Target, a DUF6993 domain-containing protein from Arthrobacter: MAARVKTSLTALGNTTKSPNRGQMMQAMLSAGAVKNTVEVSIDKTPTGLAVDAIQSAARVAKECVIGQVRDGKAAVTVLPVLATDLCFVGDQH

Starting antibody Fv, numbered sequentially along each chain: VH: QVQLVESGGGVVQPGRSLRLSCAASGFDFSKSTMHWIRQSPGKGLEWVAIIFAYGNVTYYADSVKGRFTISRDNSKNTLYLQMNSLRAEDTAVYYCAKYEFSDDDDLEGLTVWGQGTTVTVSS VL: DIQMTQSPSTLSTSVGDRVTITCRASQSVDSFLAWYQQKPGKAPKLLIYKASNLQSGVPSRFSGSGSGTEFTLTISSLQPDDFATYYCQQDDYPLTFGQGTKLEIK

Structure prediction before any mutation:
Amino acid sequence: MAARVKTSLTALGNTTKSPNRGQMMQAMLSAGAVKNTVEVSIDKTPTGLAVDAIQSAARVAKECVIGQVRDGKAAVTVLPVLATDLCFVGDQH
Amino acid sequence: QVQLVESGGGVVQPGRSLRLSCAASGFDFSKSTMHWIRQSPGKGLEWVAIIFAYGNVTYYADSVKGRFTISRDNSKNTLYLQMNSLRAEDTAVYYCAKYEFSDDDDLEGLTVWGQGTTVTVSS
Amino acid sequence: DIQMTQSPSTLSTSVGDRVTITCRASQSVDSFLAWYQQKPGKAPKLLIYKASNLQSGVPSRFSGSGSGTEFTLTISSLQPDDFATYYCQQDDYPLTFGQGTKLEIK
Repeated sequence: MAARVKTSLTALGNTTKSPNRGQMMQAMLSAGAVKNTVEVSIDKTPTGLAVDAIQSAARVAKECVIGQVRDGKAAVTVLPVLATDLCFVGDQH
Repeated sequence: QVQLVESGGGVVQPGRSLRLSCAASGFDFSKSTMHWIRQSPGKGLEWVAIIFAYGNVTYYADSVKGRFTISRDNSKNTLYLQMNSLRAEDTAVYYCAKYEFSDDDDLEGLTVWGQGTTVTVSS
Repeated sequence: DIQMTQSPSTLSTSVGDRVTITCRASQSVDSFLAWYQQKPGKAPKLLIYKASNLQSGVPSRFSGSGSGTEFTLTISSLQPDDFATYYCQQDDYPLTFGQGTKLEIK
């Protein structure tokens, strides 16, 4: 999973430097993630400012494959799921 | 005007091949994820294949895997479906459709469909 | 593959009636469910996405609800233009559609 996510986000980063939430979801699905295992981080701070980079995650067993594209550069890391069995802790808008 | 127009349907014998085309206009085709979806009286609406905008990654329904190939030419704003080893159960109306990944309202769905092209596989 | 089952298959109804169509998934799809309207000789048209969100240009008499395995499309007061076939679709790959519900004039 992590290698496919890195490939997908690299391809996305070649076309856009700061992908939006829909583009991040699209890239995770193209990597083969199951849609209901995908989480995408918020795109604005609580004060309404745009976040520096949107992150996306695919849950695989008890791990999260977390990716971002910053200035067109893809980065991927693997972390354990939270106690909630989710990858992110976030407020709904 | 956002528009998709399919062509290349017809009547063919089992075991033959056919290539469908889908001409896109009114949107940035190169940034769009595209699908083929077919509809028949026996199986209703059935997803066939997807091609993603970035990296041109493809996935297929099991019923067509190994026989059908989805592809795109971004310089011509055209989506293709190469259908080989056609069978009677491939008889359907074939639609191309644009899948929307919109940021503004988190829209995710098949928002634009063509008119369809009919493929009949018959002895 | 996730099977989608709609009920009823056909519904005879009158202008002004409240219409309810049910869609059931064989396993949870969370809220990733869409509803489409199709008239004869035309492609399907997206009505509802993510279970309850109304697509732009769709009349407010249409609404969707549900999550997990059970979903409902409601038309609060049926209009003449609403006689058509309605499909649900779950949004995990492979995408799968319900068999359809045909609304007919009583």

All structures and binding changes described here were predicted by computation, and none was confirmed by measurement.

## Mutant 1

Here heavy Y54N with heavy D106L sharply lowered predicted binding. Heavy Tyr54 had packed against target Leu12, Thr15 and Gln26 and hydrogen-bonded to Gln23, while heavy Asp106 formed a salt bridge with target Arg21. The mutant could not be docked reliably. Asparagine lacks the ring's reach and leucine has no charge, so either loss could have mattered.

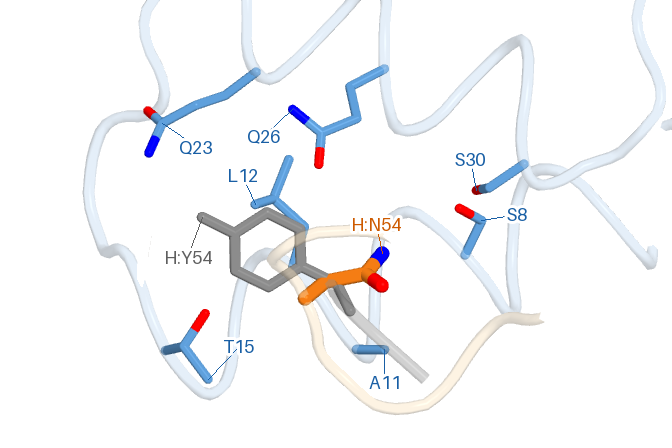
Heavy Y54N near target Leu12, Thr15, Gln23 and Gln26, with the old side chain gray, the new one orange and target residues blue. Only one of the repeated predictions is pictured each time, with dashes for its possible hydrogen bonds; the text follows the consensus of the predictions, so the two can differ.

## Mutant 2

For heavy F52V with light D30S, the predicted outcome was a large loss of affinity. Heavy Phe52 had rested on target Gln26, Leu29 and Ser30, whereas light Asp30 only grazed target Asn36. No dependable complex emerged. Shrinking the ring to valine was the likelier cause, since it removed much of a packing surface.

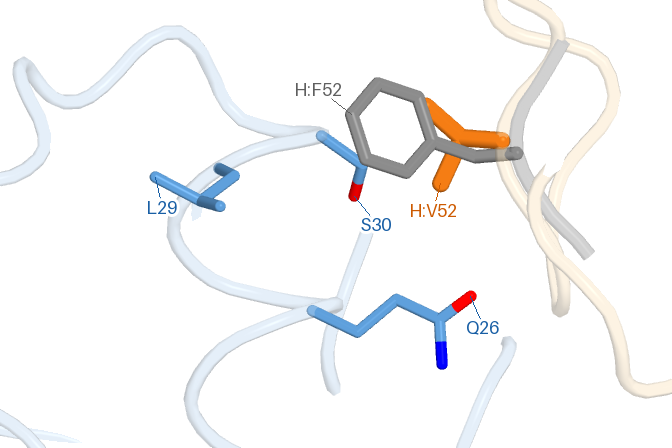
Heavy F52V, overlaid on the parent's pose, near target Gln26, Leu29 and Ser30.

## Mutant 3

When heavy D106G and light Y93R were introduced into the parent, modelled binding declined steeply. Glycine gave up heavy Asp106's salt bridge to target Arg21, and light Tyr93 had made no lasting contact. The bridge may have mattered in this parent, but the mutant's placement was too uncertain to tell.

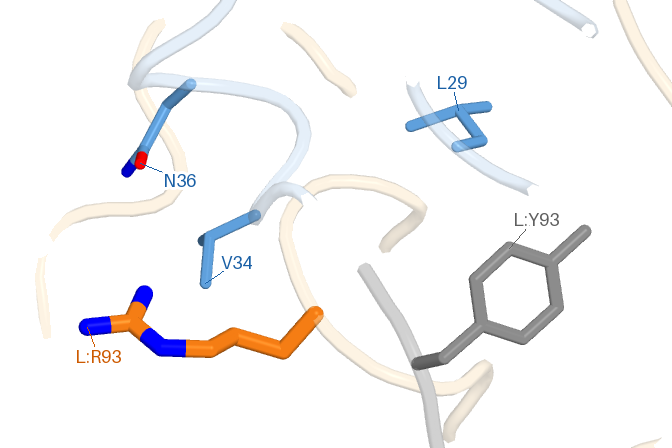
Light Y93R, overlaid on the parent's pose, near target Leu29, Val34 and Asn36.

## Mutant 4

The binder carrying heavy F52Y, heavy F101Y and light D30S was predicted to fall far short of the parent. Both phenylalanines had packed on a target helix, heavy Phe101 covering Gly22, Met25, Gln26 and Leu29. Tyrosine adds a hydroxyl that needs room and a polar partner. With no trustworthy structure, the loss could not be assigned to one edit.

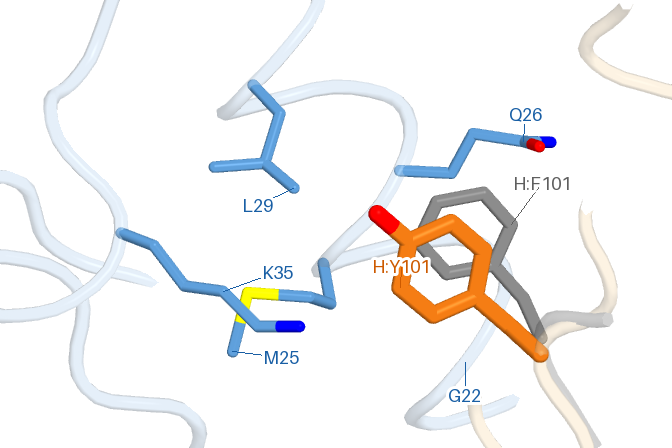
Heavy F101Y near target Gly22, Met25, Gln26 and Leu29.

## Mutant 5

On this prediction, heavy V57T with light D92N made binding stronger. Threonine, shaped like valine but bearing a hydroxyl, kept the packing on target Ser30 and added a hydrogen bond to its backbone. Light Asn92 lost the aspartate's bond to the backbone of target Lys35. The backbones of heavy Lys31 and Thr33 gained bonds to target Gln26, while heavy Tyr54 lost its bond to target Gln23. The new hydrogen bonds plausibly outweighed the losses, and this mutant became the parent.

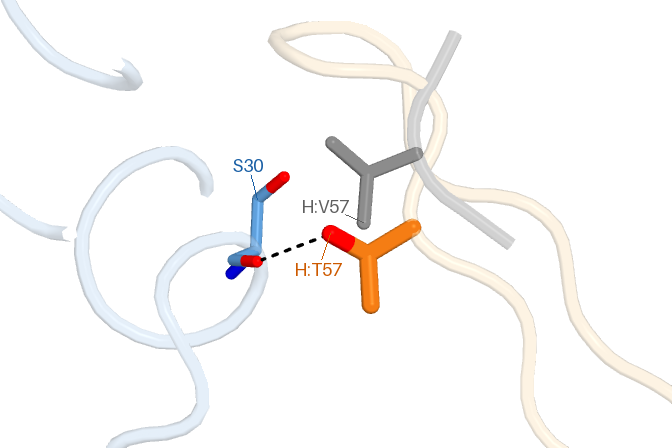
Heavy V57T beside target Ser30.

## Mutant 6

The computed effect of heavy T57Y with heavy F101P was severely detrimental. Tyrosine put a bulky ring where threonine had fitted against target Ser30. Proline removed the ring lying across target Gly22, Met25, Gln26 and Leu29, and constrained the CDR-H3 backbone. Either might explain why no reliable complex formed in the model.

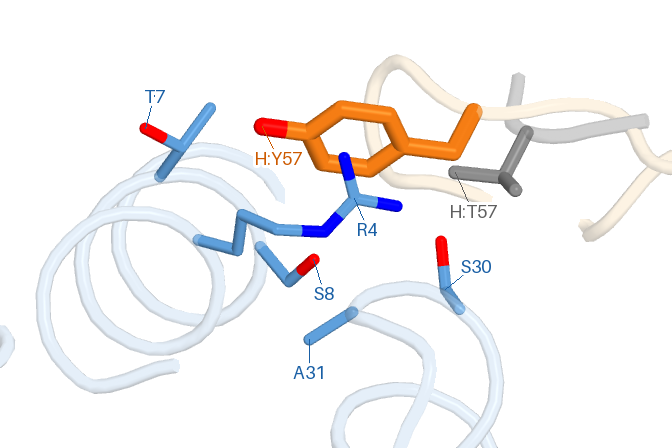
Heavy T57Y near target Thr7, Ser8, Ser30 and Ala31.

## Mutant 7

Here heavy Y59P with heavy L107V greatly reduced expected binding. In the parent, heavy Tyr59 brushed target Leu29 and Gly32, and heavy Leu107 packed on target Met25 and Lys35. Neither replacement held a contact, and hydrogen bonds shifted elsewhere. Valine was probably too short, and proline may have distorted the backbone.

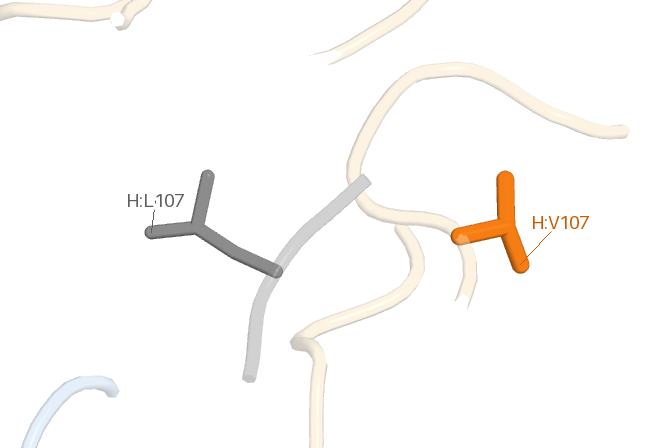
Heavy L107V, with the old binder overlaid on the new pose and no target residue near enough to draw.

## Mutant 8

For light D30S with light Y93R, the predicted outcome was a gain of affinity. Light Ser30 lost the aspartate's hydrogen bond to target Asn36, and light Arg93 packed on target Val34, whereas the tyrosine had lain against Lys35. Heavy Thr57 and Tyr59 gained bonds to target Ser30, and heavy Tyr54 regained target Gln23, suggesting a subtly reseated interface. Both edits had appeared in weaker mutants, so context evidently mattered. This mutant became the parent.

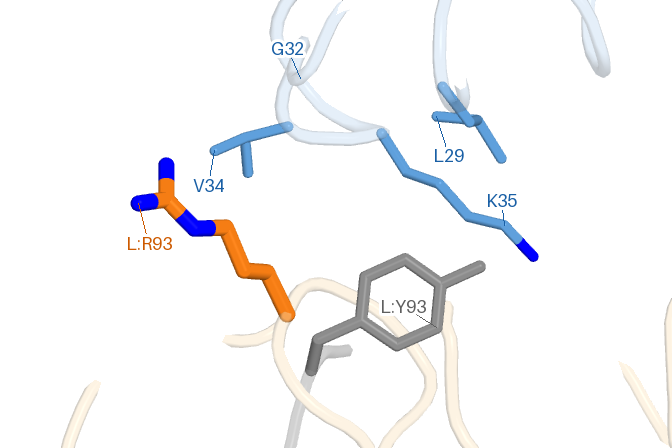
Light Y93R near target Leu29, Gly32, Val34 and Lys35.

## Mutant 9

When heavy F52E and heavy D103L entered the parent, predicted binding dropped sharply. Glutamate put a charge where a ring had packed on target Gln26, Leu29 and Ser30. Leucine could not reproduce heavy Asp103's hydrogen bond to target Asn20. Both looked chemically mismatched, though no credible pose was available to confirm it.

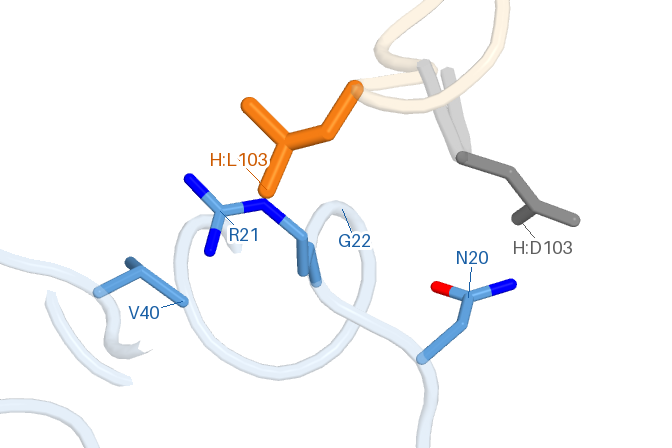
Heavy D103L, overlaid on the parent's pose, near target Asn20, Arg21 and Gly22.

## Mutant 10

The binder carrying heavy Y54L, heavy E108D and light D91G underperformed the parent in modelled binding. Heavy Leu54 packed on target Ala11, Leu12 and Ala27 but could not bond to Gln23. Heavy Asp108 preserved the salt bridge to target Lys35, while light Gly91 surrendered both its bridge and its packing there. Losing one of that lysine's acidic partners was a plausible cause.

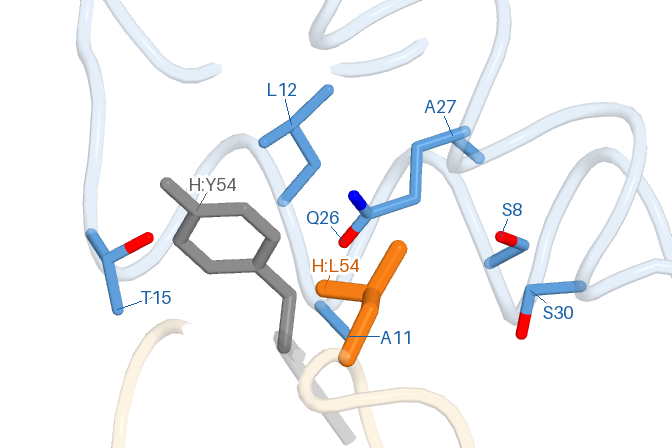
Heavy Y54L near target Ala11, Leu12, Thr15 and Ala27.

## Mutant 11

On this prediction, heavy A53P with heavy D105S left binding about the same. Proline packed on target Gln26, which alanine had only skimmed, and serine made new contact with target Arg21. However, heavy Glu108 lost its bridge to target Lys35, and heavy Asp104 came near the like-charged target Asp43. Gains and losses may have cancelled, and the parent was retained.

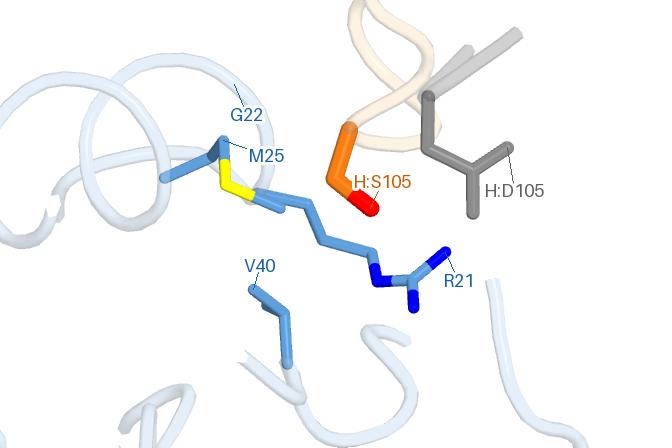
Heavy D105S near target Arg21, Gly22, Met25 and Val40.

## Mutant 12

The predicted effect of heavy K31D, G55A and F101Y was roughly neutral, leaving the parent in place. Heavy Asp31 lost a faint contact with target Gln26, and heavy Ala55 touched the target only lightly. Heavy Tyr101 kept target Gly22 and Gln26 but no longer packed on Met25 or Leu29. Extra packing by heavy Tyr54 and Thr57 perhaps compensated.

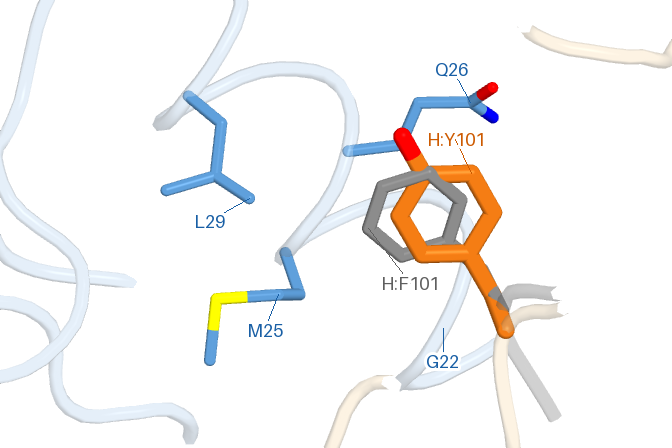
Heavy F101Y beside target Gly22, Met25, Gln26 and Leu29.

## Mutant 13

Here heavy T33N, A53M and Y59V lowered computed binding by a wide margin. Heavy Thr33 had hydrogen-bonded to target Gln26, and heavy Tyr59 to the backbone of target Ser30 and Gly32. Valine has no hydroxyl to offer, and methionine may have crowded target Gln26. The pose was too doubtful to separate these possibilities.

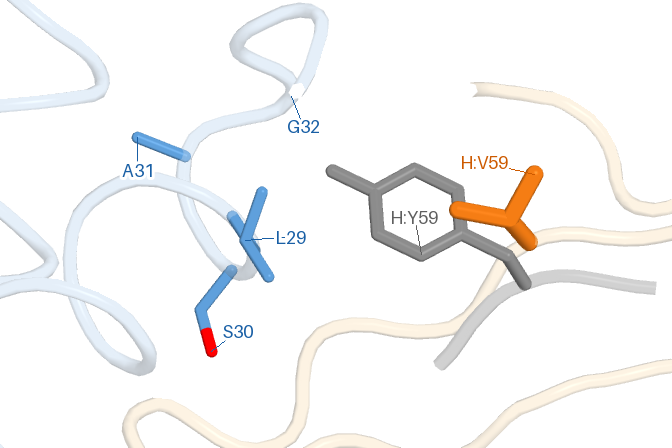
Heavy Y59V near target Leu29, Ser30, Ala31 and Gly32.

## Mutant 14

For heavy D103S with light F32H, the predicted outcome was a loss of affinity. Serine still touched target Asn20 but lost the hydrogen bond. Histidine kept the ring contacts with target Lys35 and Asn36, while light Arg93 left target Val34. The missing bond to target Asn20 may have contributed, despite new hydrogen bonds elsewhere.

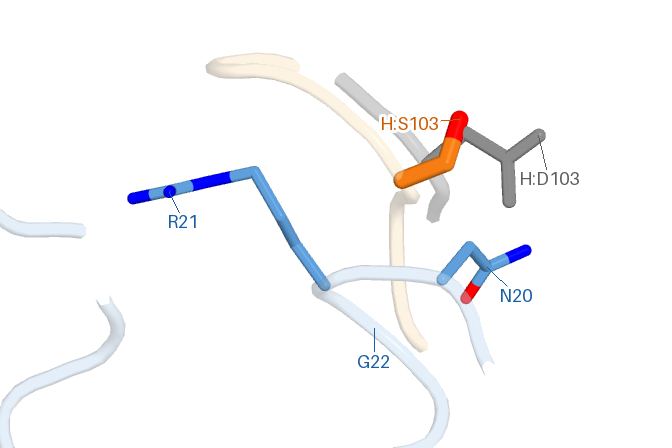
Heavy D103S near target Asn20, Arg21 and Gly22.

## Mutant 15

When heavy K31Y and light N92W were introduced, expected binding declined greatly. Heavy Lys31 had scarcely met the target, but light Asn92 had packed on target Asn36 and bonded to its backbone. Tryptophan may have been too large for that polar site, although the model gave no firm arrangement.

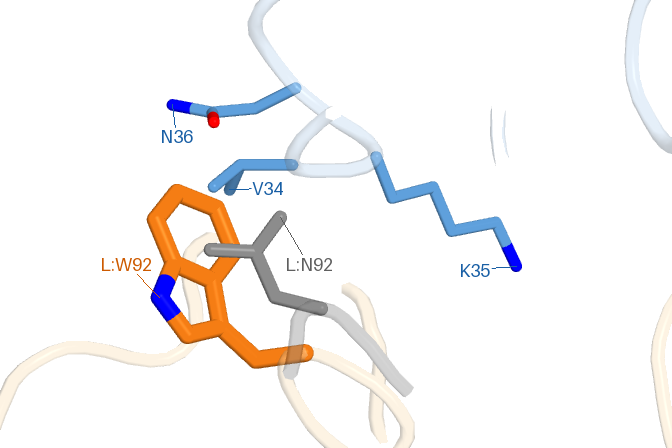
Light N92W near target Val34, Lys35 and Asn36.

## Mutant 16

The binder carrying heavy A53N and heavy D103Q was predicted to bind far more weakly than the parent. Heavy Asn53, like alanine, only grazed target Gln26. The longer, neutral heavy Gln103 touched target Asn20 without bonding to it, and heavy Tyr54 lost its bond to target Gln23. These modest changes did not fully explain so large a drop.

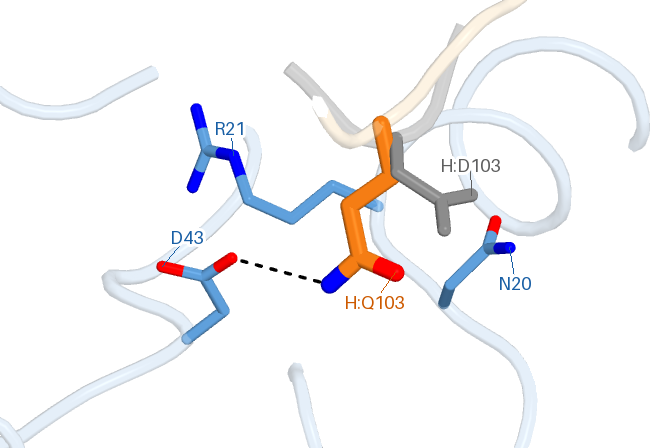
Heavy D103Q near target Asn20, Arg21 and Asp43.

## Mutant 17

On this prediction, heavy A53P, G55A and D104Y strengthened binding. Proline again packed on target Gln26, heavy Ala55 skimmed target Ala11, and heavy 104 made no stable contact before or after. Heavy Tyr54 traded its bond to target Gln23 for packing on Ala11 and Thr15. Proline and alanine may have stiffened CDR-H2, but each had appeared in a neutral mutant, so neither could take sole credit. This mutant became the parent.

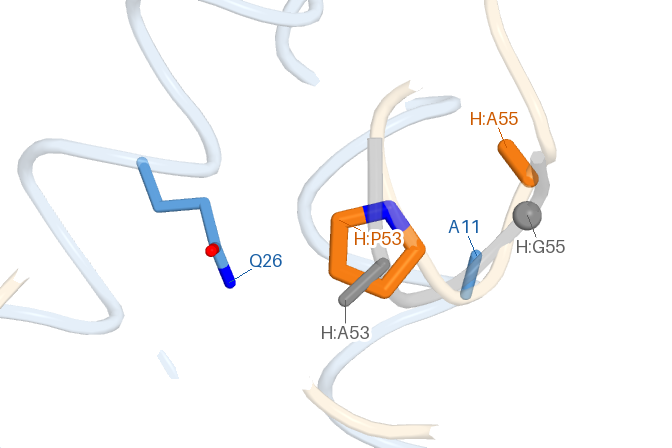
Heavy A53P and G55A near target Ala11 and Gln26.

## Mutant 18

The computed effect of heavy F101Y, heavy D106G and light P94Y was about neutral, and the parent stayed. Heavy Tyr101 kept target Gly22, Gln26 and Leu29 but lost Met25. Light 94 remained without a stable contact. Heavy Asp106 had only brushed target Arg21 and His93 in this parent, which may explain why glycine was now tolerated.

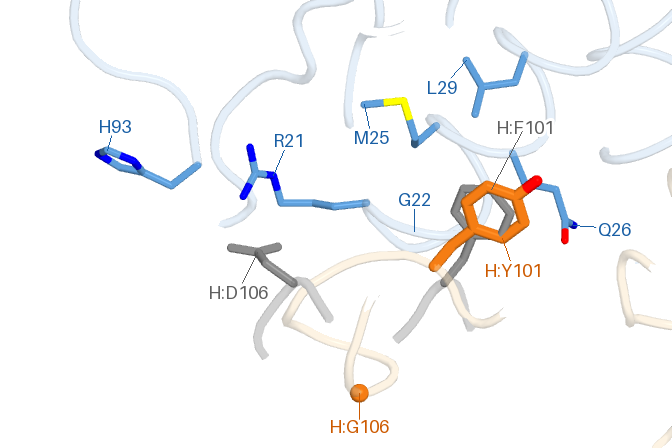
Heavy F101Y and D106G near target Arg21, Gly22, Met25, Gln26 and Leu29.

## What the predictions favored

Mutant 17 was the best design, with a confidently modelled interface and far stronger predicted binding than the start. It carried heavy A53P, G55A, V57T and D104Y, and light D30S, D92N and Y93R.

Final sequence: VH: QVQLVESGGGVVQPGRSLRLSCAASGFDFSKSTMHWIRQSPGKGLEWVAIIFPYANTTYYADSVKGRFTISRDNSKNTLYLQMNSLRAEDTAVYYCAKYEFSDYDDLEGLTVWGQGTTVTVSS VL: DIQMTQSPSTLSTSVGDRVTITCRASQSVSSFLAWYQQKPGKAPKLLIYKASNLQSGVPSRFSGSGSGTEFTLTISSLQPDDFATYYCQQDNRPLTFGQGTKLEIK

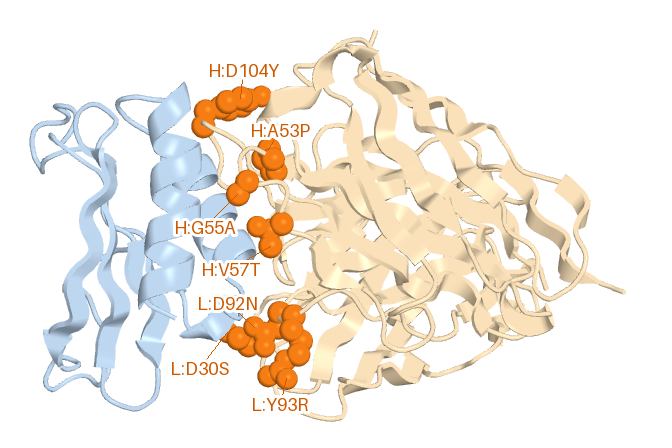
The final complex, with the target pale blue, the binder pale orange and side chains that differ from the start as orange spheres.

Because every mutant combined edits, preferences at single positions remained inferences. The predictions favored aromatic rings against the target's helices: heavy Phe52 on Leu29 and Ser30, heavy Tyr54 on Ala11, Leu12 and Thr15, and heavy Phe101 along Gly22, Met25, Gln26 and Leu29. Tyrosine at heavy 101 was tolerated in later parents. Compact heavy Pro53 fitted against target Gln26.

Around these rings, the models favored well-placed hydrogen bonds: heavy Thr33 to target Gln26, heavy Thr57 to target Ser30, heavy Tyr59 to the backbone of target Ser30 and Gly32, and heavy Asp103 to target Asn20. Target Lys35 was held by two acids, heavy Glu108 and light Asp91, together with heavy Tyr99. Light Phe32, Asn92 and Arg93 covered target Val34 to Asn36.

The predictions argued against replacing heavy Phe52, Tyr54, Tyr59 or Asp103, since every mutant that did so fared worse. They also cautioned against removing the acid at light 91, placing proline at heavy 101, or putting bulky rings at heavy 57 and light 92.